# A nanobody against a CutC homolog

The binder covers a patch near the C-terminal end of the target, where a helix, a short strand and neighbouring loops present a mix of hydrophobic and polar groups. The target is a homolog of the copper homeostasis protein CutC from Secundilactobacillus, possibly a single domain of it.

Target sequence: MIKMPLIENATQLPELVGQAGLRHLLITDNLTNGGTTVSKGVMAESIRYAHENGASLDFVIRPRIGQAQYTDTELKIMEADILEAQQLGADGVVMSALGPDNTLDTDGLNNLIAAAGGMTLSFNHDLDTLTETDQTAALDWLAAAGFDRVLTTNFDHLSDRIKLAQDKGLSLVPISSSTSATETLVASAALNYVIEIQK

Starting nanobody: QVQLQESGGGLVQAGGSLRLSCAASAAISSFDLVGWYRQAPGKERAAAAAAFRDGTGNAADSVKGRFTISRDNAKNTVYLQMNSLKPEDTAVYYCAAINVLDPDDEYWGQGTQVTVSS

Backbone model:
């Protein structure tokens, strides 16, 4: 089980990478509002620093706050940001795209996945907005498309949902805002990963 | 402000059972997680079991099959049924109620002592 800090920008990166066991981190901007893509400068400098110190970085790709139903222009922005992350040597990306029916935007996602190359793919917690039936179908698609992780802030039926994702070759990753909540989640579920929001 | 009060601790012989209760001053359905932690003498506090918002619960691997968490929403109470107790289960047991995405919304009880004699 790996604990992955989610941090805003790169200000805390030297401190956190220097602490024992913190070798996988996620970076976003606007964390308190749900997280958006950081600037190219943040990507470039944080990747260089993390790799020099044996750490990996995943980046949240989100062009604006709010629901994950994006326009064609917004999808193009995400594609460009993913290409930049890939060129700079990022280890992974966190993304989501939903259609108007509150299902996956599979055409949009295929374009974003192509831009990601060989980076680790994580689907953001926007999947939590789908019905239980639609989430199960979405997990099948995400697994076949090469995603590694699905993030969640929904703790209903968590153990059953973890097993369901694992059976499909995915890791369901709960997001937590406190060390105590993280320890409770770890104790109560067979997790591969947990994300802890760093303040 | 939410208050949590544990009860049901005490002295028990190895192989015995105890049932801990955690009474909350607010609806327990309002929290993402209600959890039980334990702290043995000279050790760090460790998580033992959780009850999720939907009323289901899971025990940590270290006590799986022996400890069962459950809840009664009508009484605002969470229970920890501890069976087949061992001396290494001797600890102070704490209840916590947590909204996972709000660090200001995390509450702890005062603890109840459980002592398991060999």
């Amino acid at each position: 089980m790996i604990k992955m800090p989610l941090i805003e920008n790169a200000t805390q990166l030297p401190e956190l990478v220097g602490q024992a066991g913190l070798r996988h981190l996620l970076i976003t901007d606007n964390l308190t509002n749900g997280g958006t893509t950081v600037s190219k400068g943040v990507m470039a400098e944080s990747i260089r620093y993390a790799h020099e110190n044996g750490a990996s970085l995943d980046f949240v790709i989100r062009p604006r706050i709010g629901q994950a139903q994006y326009t064609d222009t917004e999808l193009k922005i995400m594609e460009a940001d993913i290409l930049e992350a890939q060129q700079l040597g990022a280890d992974g990306v966190v993304m989501s795209a939903l259609g108007p029916d509150n299902t996956l935007d599979t055409d949009g996602l295929n374009n974003l996945i192509a831009a990601a190359g060989g980076m680790t793919l994580s689907f953001n917690h926007d999947l939590d907005t789908l019905t239980e039936t639609d989430q199960t179908a979405a997990l099948d698609w995400l697994a076949a498309a090469g995603f590694d992780r699905v993030l969640t802030t929904n703790f209903d039926h968590l153990s059953d949902r973890i097993k369901l994702a694992q059976d499909k070759g995915l890791s369901l990753v709960p997001i937590s805002s406190s060390t105590s909540a993280t320890e409770t989640l770890v104790a109560s579920a067979a997790l591969n990963y947990v994300i802890e929001i760093q303040k | 402000q939410v208050q949590l009060q544990e009860s049901g601790g005490g002295l028990v012989q190895a192989g015995g059972s105890l049932r801990l209760s955690c009474a909350a001053s607010a609806a327990i359905s309002s929290f993402d997680l209600v959890g039980w932690y334990r702290q043995a003498p000279g050790k760090e506090r460790a998580a033992a079991a959780a009850a999720f918002r939907d009323g289901t619960g899971n025990a940590a691997d270290s006590v799986k099959g022996r400890f069962t968490i459950s809840r009664d929403n009508a009484k605002n109470t969470v229970y920890l049924q501890m069976n087949s107790l061992k001396p290494e289960d001797t600890a102070v047991y704490y209840c916590a109620a947590i909204n996972v995405l709000d660090p200001d919304d995390e509450y702890w009880g005062q603890g109840t002592q459980v002592t398991v004699s060999s």

All structures and binding outcomes here are computed predictions, not laboratory measurements. Each step makes one edit to the template, the best design so far. Residues are numbered sequentially along each chain, with no antibody numbering scheme.

## CDR2 and the end of the target helix

Step 1. What does Asn58Arg do in the binder's CDR2?

Prediction: The modelled interface improves. Asn58 hydrogen-bonds to target Ser159 and touches Ser188. Arginine gives up that bond but lies along target Ser188, Ala189 and Ala190, hydrogen-bonding to the Ala189 backbone. Binder Ala50 also gains contact with target Ala187, and binder Phe52 with Leu185 and Ala189. A long side chain with a hydrogen-bonding tip seems to suit this helix end. Arg58 enters the template.

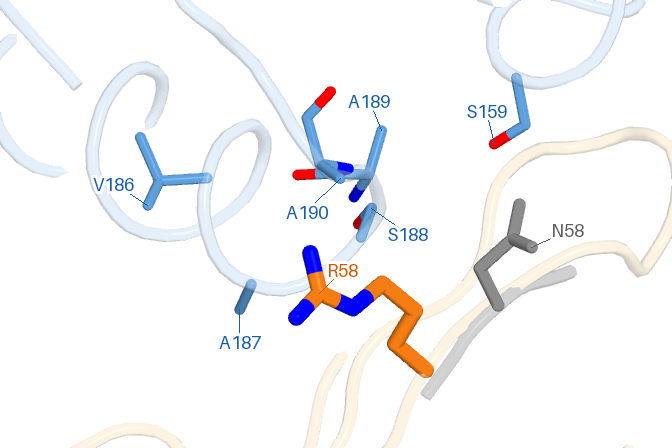
Asn58Arg near target Ser159 and Val186 to Ala190, with the old side chain gray, the new one orange and target residues blue. In every panel, a dashed line is a polar contact in that particular model; the text follows the consensus of the predictions, so the two can differ.

## CDR3 and the target strand

Step 2. How does the design respond to Asp102Tyr in CDR3?

Prediction: Binding is predicted to be severely impaired. Asp102 hydrogen-bonds through its backbone to target Ser177, whereas the tyrosine variant cannot be placed reliably on the target. Tyrosine has the same backbone groups, so the aspartate side chain may help position the loop.

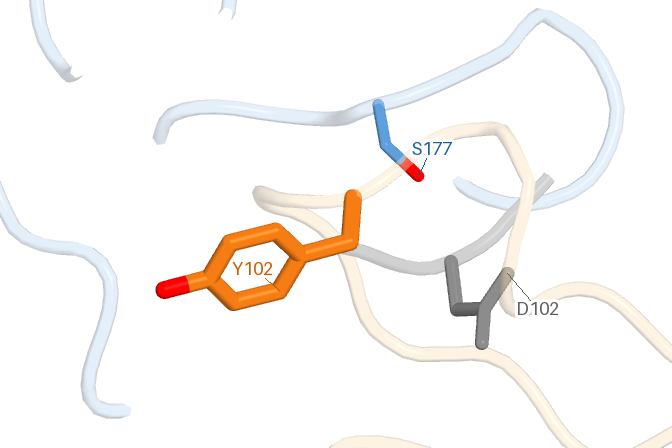
Asp102Tyr beside target Ser177.

Step 3. What about Leu101His, one position earlier?

Prediction: The variant underperforms badly in silico, and its placement is uncertain. Leu101 nestles against target Thr153, Phe155 and Ile175. This largely nonpolar patch probably favors leucine's shape and hydrocarbon surface over a flat, polar ring.

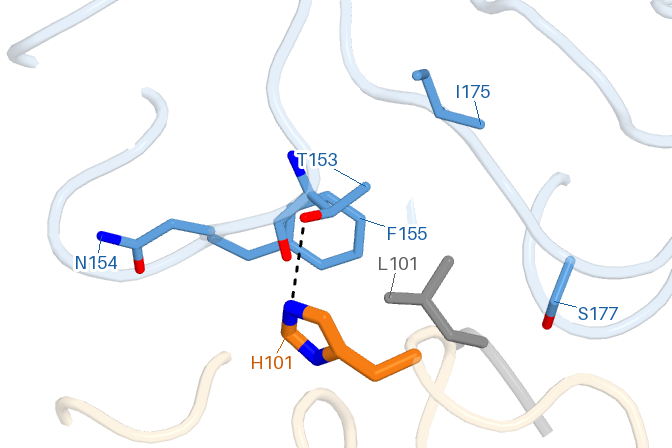
Leu101His among target Thr153, Asn154, Phe155, Ile175 and Ser177.

## CDR1 and CDR2 along the helix and adjoining loop

Step 4. What follows from Gly57Asn in CDR2?

Prediction: The modelled interface deteriorates sharply. Gly57 only grazes target Ser188, and with asparagine no dependable binding geometry emerges. The loop may need glycine's backbone freedom, or there may be no room for a side chain.

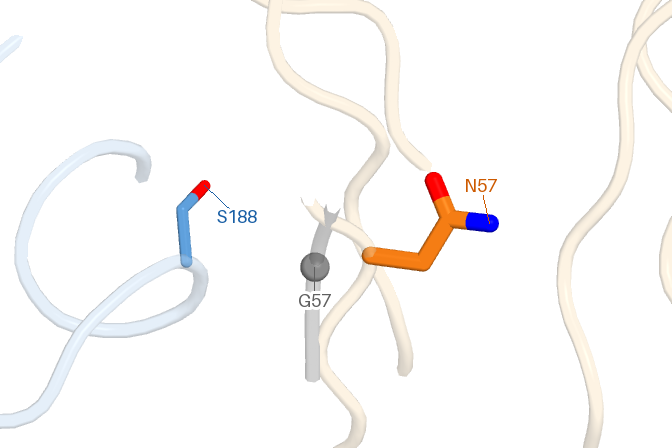
Gly57Asn near target Ser188, with the variant overlaid on the template's pose.

Step 5. How does Leu33His fare in CDR1?

Prediction: Predicted binding is greatly reduced. Leu33 rests on Thr184 and Leu185 of the target helix, while the histidine variant finds no convincing position. A rigid, polar ring is plausibly a poor match for those aliphatic groups.

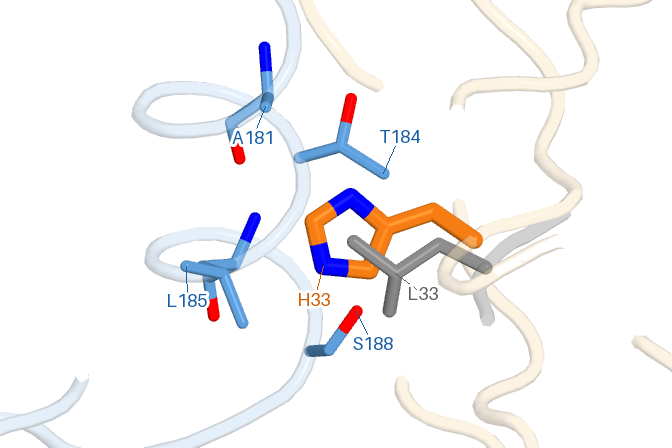
Leu33His facing target Ala181, Thr184, Leu185 and Ser188, overlaid on the template's pose.

Step 6. What is the effect of Arg53Leu in CDR2?

Prediction: The modelled interaction gets weaker. Arg53 forms a salt bridge with target Asp156, but leucine keeps no lasting contact with the target. Losing the charge pair is the likely cost.

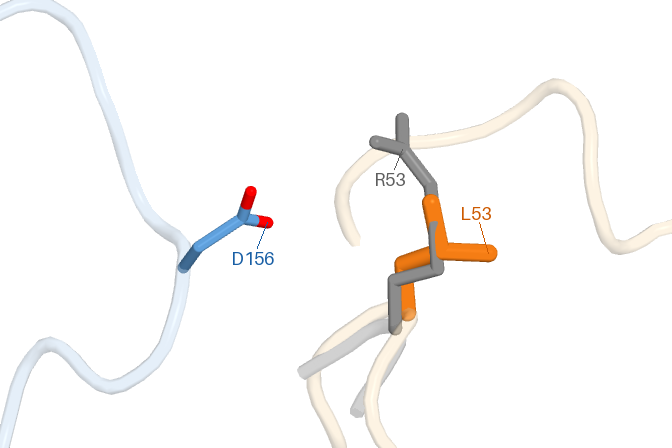
Arg53Leu beside target Asp156.

Step 7. What happens with Gly57Ala?

Prediction: This edit is predicted to impair binding heavily. Glycine's light touch on target Ser188 gives way to an unreliable model of the complex. Alanine adds only a methyl group, which suggests that asparagine's polarity is not the issue at this position.

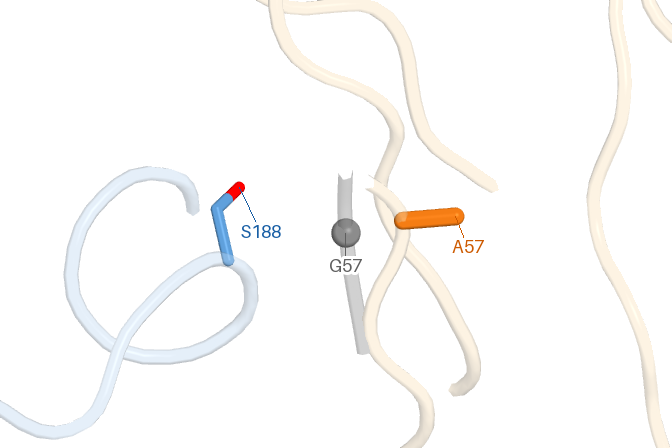
Gly57Ala near target Ser188, overlaid on the template's pose.

Step 8. And with Gly57Pro?

Prediction: The modelled interaction gets much weaker, again with no trustworthy pose. Proline restricts the backbone where glycine frees it. The faint contact with target Ser188 explains little, so loop shape or tight spacing remains the likelier cause. The template keeps Gly57.

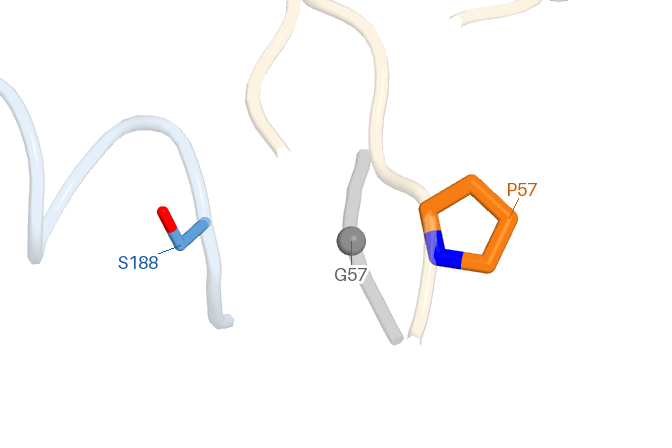
Gly57Pro near target Ser188, overlaid on the template's pose.

Step 9. What comes of shortening a CDR1 side chain with Leu33Ala?

Prediction: Predicted binding is reduced, though less drastically than with histidine. Leucine's packing against target Thr184 and Leu185 dwindles to glancing contact with Thr184 and Ser188. Binder Arg58 picks up target Ala187, but that apparently cannot make up for the lost hydrophobic surface.

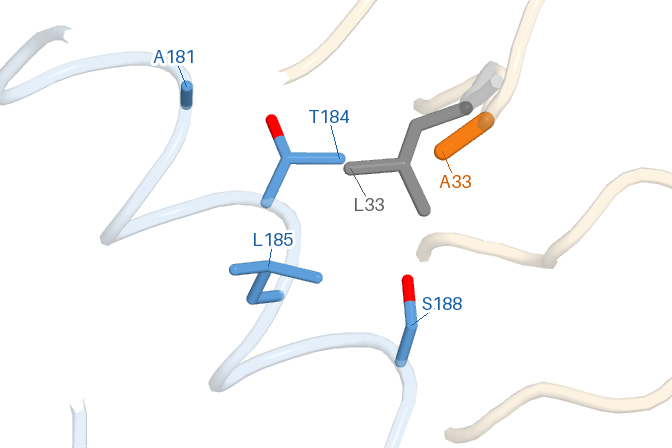
Leu33Ala facing target Ala181, Thr184, Leu185 and Ser188.

Step 10. How does Ser30Arg, also in CDR1, compare with the template?

Prediction: It outperforms the template in silico. Neither serine nor arginine makes a persistent contact with the target, so the contacts do not explain the gain. An effect on loop shape or overall charge is possible. Arg30 joins Arg58 in the template.

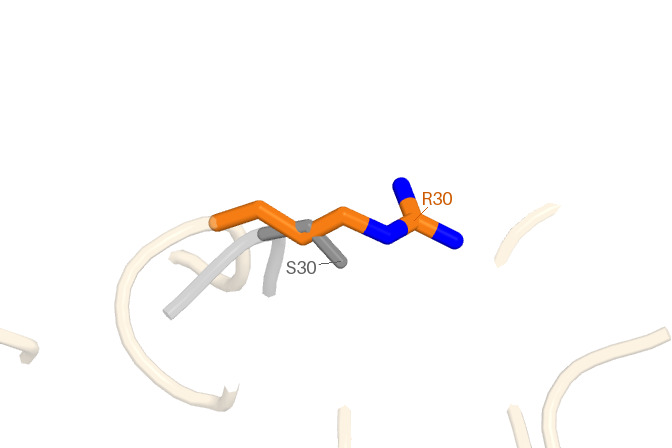
Ser30Arg, with no target residue close enough to be drawn.

Step 11. What does Arg58Gly do in CDR2?

Prediction: The modelled interface deteriorates greatly. Arginine's contacts with target Ser188 to Ala190, including the hydrogen bond to Ala189, are replaced by a brush against Ala187 and Ser188. Binder Ala50 loses target Ala187 and Ser188, and binder Tyr37 loses its bond to the Thr184 backbone.

New contacts appear too: binder Ala47 meets target Glu183, binder Phe52 meets Phe155, and binder Ala59 forms a backbone hydrogen bond with Ala187. The rearrangement suggests that Arg58, which stays, helps set how the nanobody sits on the helix.

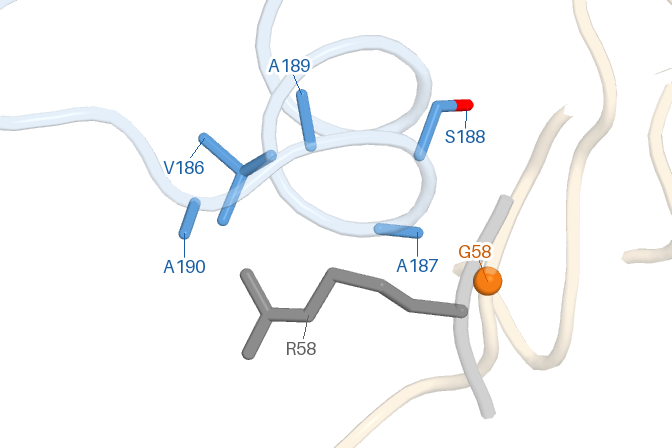
Arg58Gly beside target Val186 to Ala190.

Step 12. What difference does Thr56Ile make in the same loop?

Prediction: Predicted binding is essentially unchanged. Both side chains merely skim target Ser159, so trading a hydroxyl for more hydrocarbon probably matters little here. The template retains Thr56.

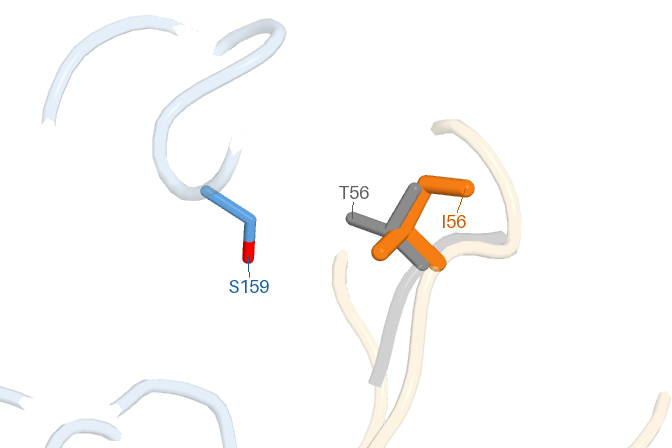
Thr56Ile near target Ser159.

## CDR3 around target Ser177

Step 13. What is the result of Pro103Asn in CDR3?

Prediction: The design underperforms by a wide margin in silico. Pro103 has only slight contact with target Ser177 and Ser178, yet the asparagine variant has no well-defined placement. Proline's rigidity may hold the neighbouring binder residues in their binding arrangement.

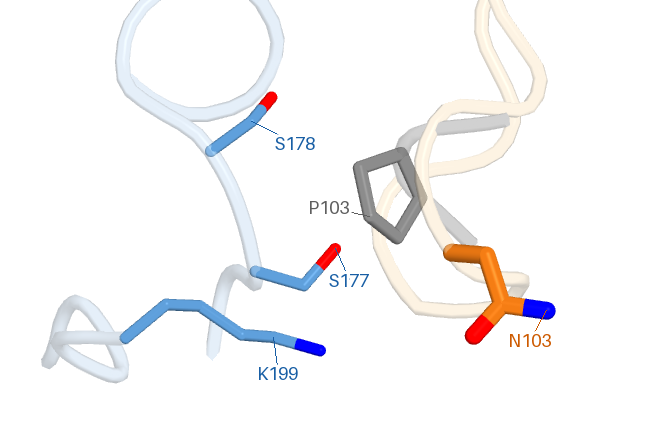
Pro103Asn near target Ser177, Ser178 and Lys199, overlaid on the template's pose.

Step 14. How does Asp102Asn fare, with an amide in place of the acid?

Prediction: The modelled interaction weakens drastically. With the pose uncertain, the backbone bond to target Ser177 can no longer be assigned. Asparagine is about the size of aspartate, so bulk cannot explain both this result and tyrosine's. The carboxylate itself may matter, perhaps by organizing the loop.

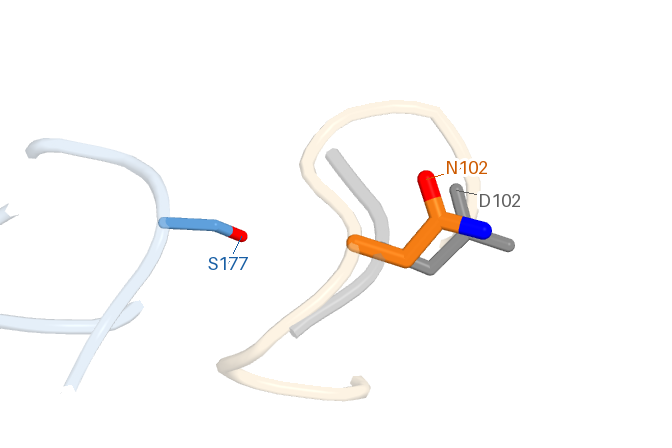
Asp102Asn beside target Ser177, overlaid on the template's pose.

Step 15. What does Leu101Val bring to CDR3?

Prediction: Predicted binding is strongly reduced, and the complex is not modelled reliably. Valine is hydrophobic but shorter and branched closer to the backbone, so it may miss leucine's fit against target Thr153, Phe155 and Ile175. Together with histidine, it suggests that this site selects for shape.

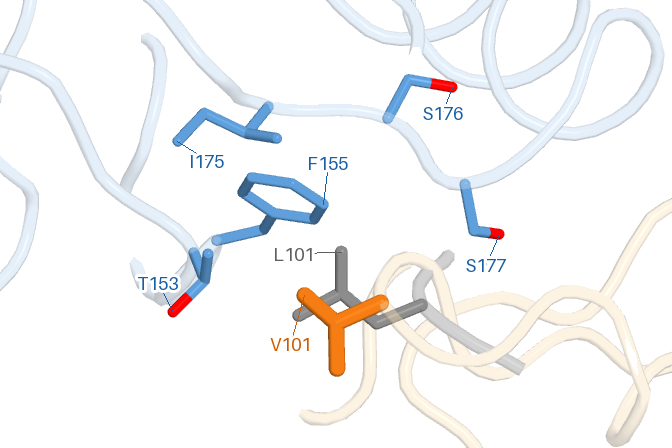
Leu101Val among target Thr153, Phe155, Ile175, Ser176 and Ser177.

## CDR1 on the helix face

Step 16. What happens when Leu33Phe places an aromatic ring in CDR1?

Prediction: The modelled interface deteriorates severely, leaving no credible pose in place of leucine's contact with target Thr184 and Leu185. Phenylalanine and histidine both do much worse than leucine, and alanine's loss is milder. The space seems to suit a medium-sized aliphatic side chain.

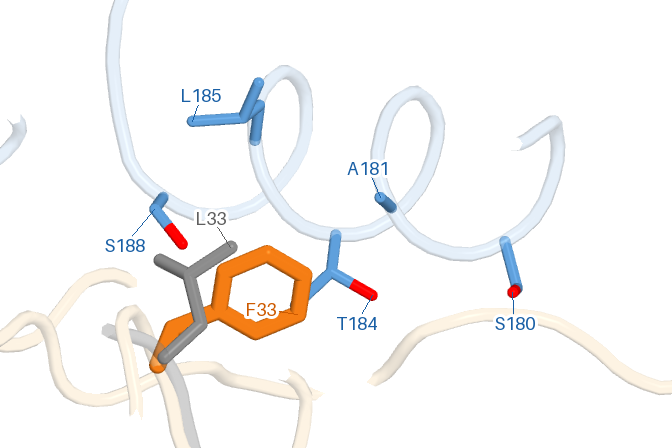
Leu33Phe facing target Ser180, Ala181, Thr184, Leu185 and Ser188, overlaid on the template's pose.

## What the target wants from a binder

The best design overall carries Asn58Arg and Ser30Arg. It far outperforms the starting nanobody in silico, although its predicted interface is only moderately confident.

Final nanobody: QVQLQESGGGLVQAGGSLRLSCAASAAISRFDLVGWYRQAPGKERAAAAAAFRDGTGRAADSVKGRFTISRDNAKNTVYLQMNSLKPEDTAVYYCAAINVLDPDDEYWGQGTQVTVSS

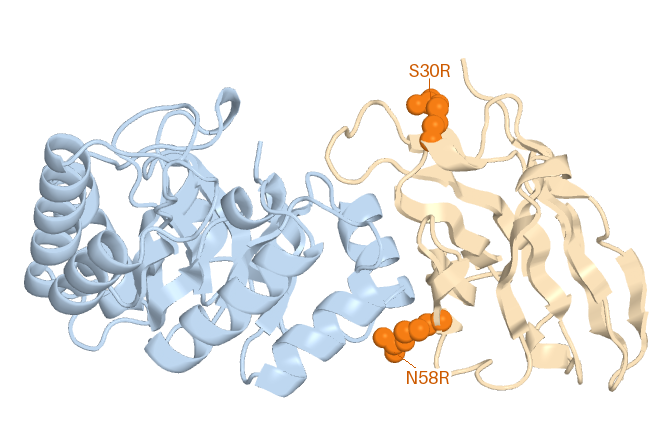
The final complex, with the target pale blue, the binder pale orange and the side chains that differ from the start as orange spheres.

The predictions favor leucine at binder position 33, against target Thr184 and Leu185, and at position 101, against Thr153, Phe155 and Ile175. They favor arginine at binder position 58, reaching past the helix end to the target's Ala189 backbone, and at position 53, pairing with target Asp156. Arg30 is also preferred, for reasons the contacts do not reveal.

Other binder residues support the modelled interface but are untested by edits. Phe52 lies against target Leu158, Leu185, Ser188 and Ala189, while Val100 touches Phe155 and Leu185 and bonds through its backbone to Ser177. Tyr37, Asp54 and Glu106 hydrogen-bond to target Thr184, His157 and the Ser178 and Ser180 pair, respectively.

The predictions also favor keeping binder Gly57, Asp102 and Pro103, probably for loop geometry, while position 56 accepts threonine or isoleucine. They argue against rings or shorter side chains at the two leucines, against removing the interface arginines, and against assuming that a residue with little target contact is free to change.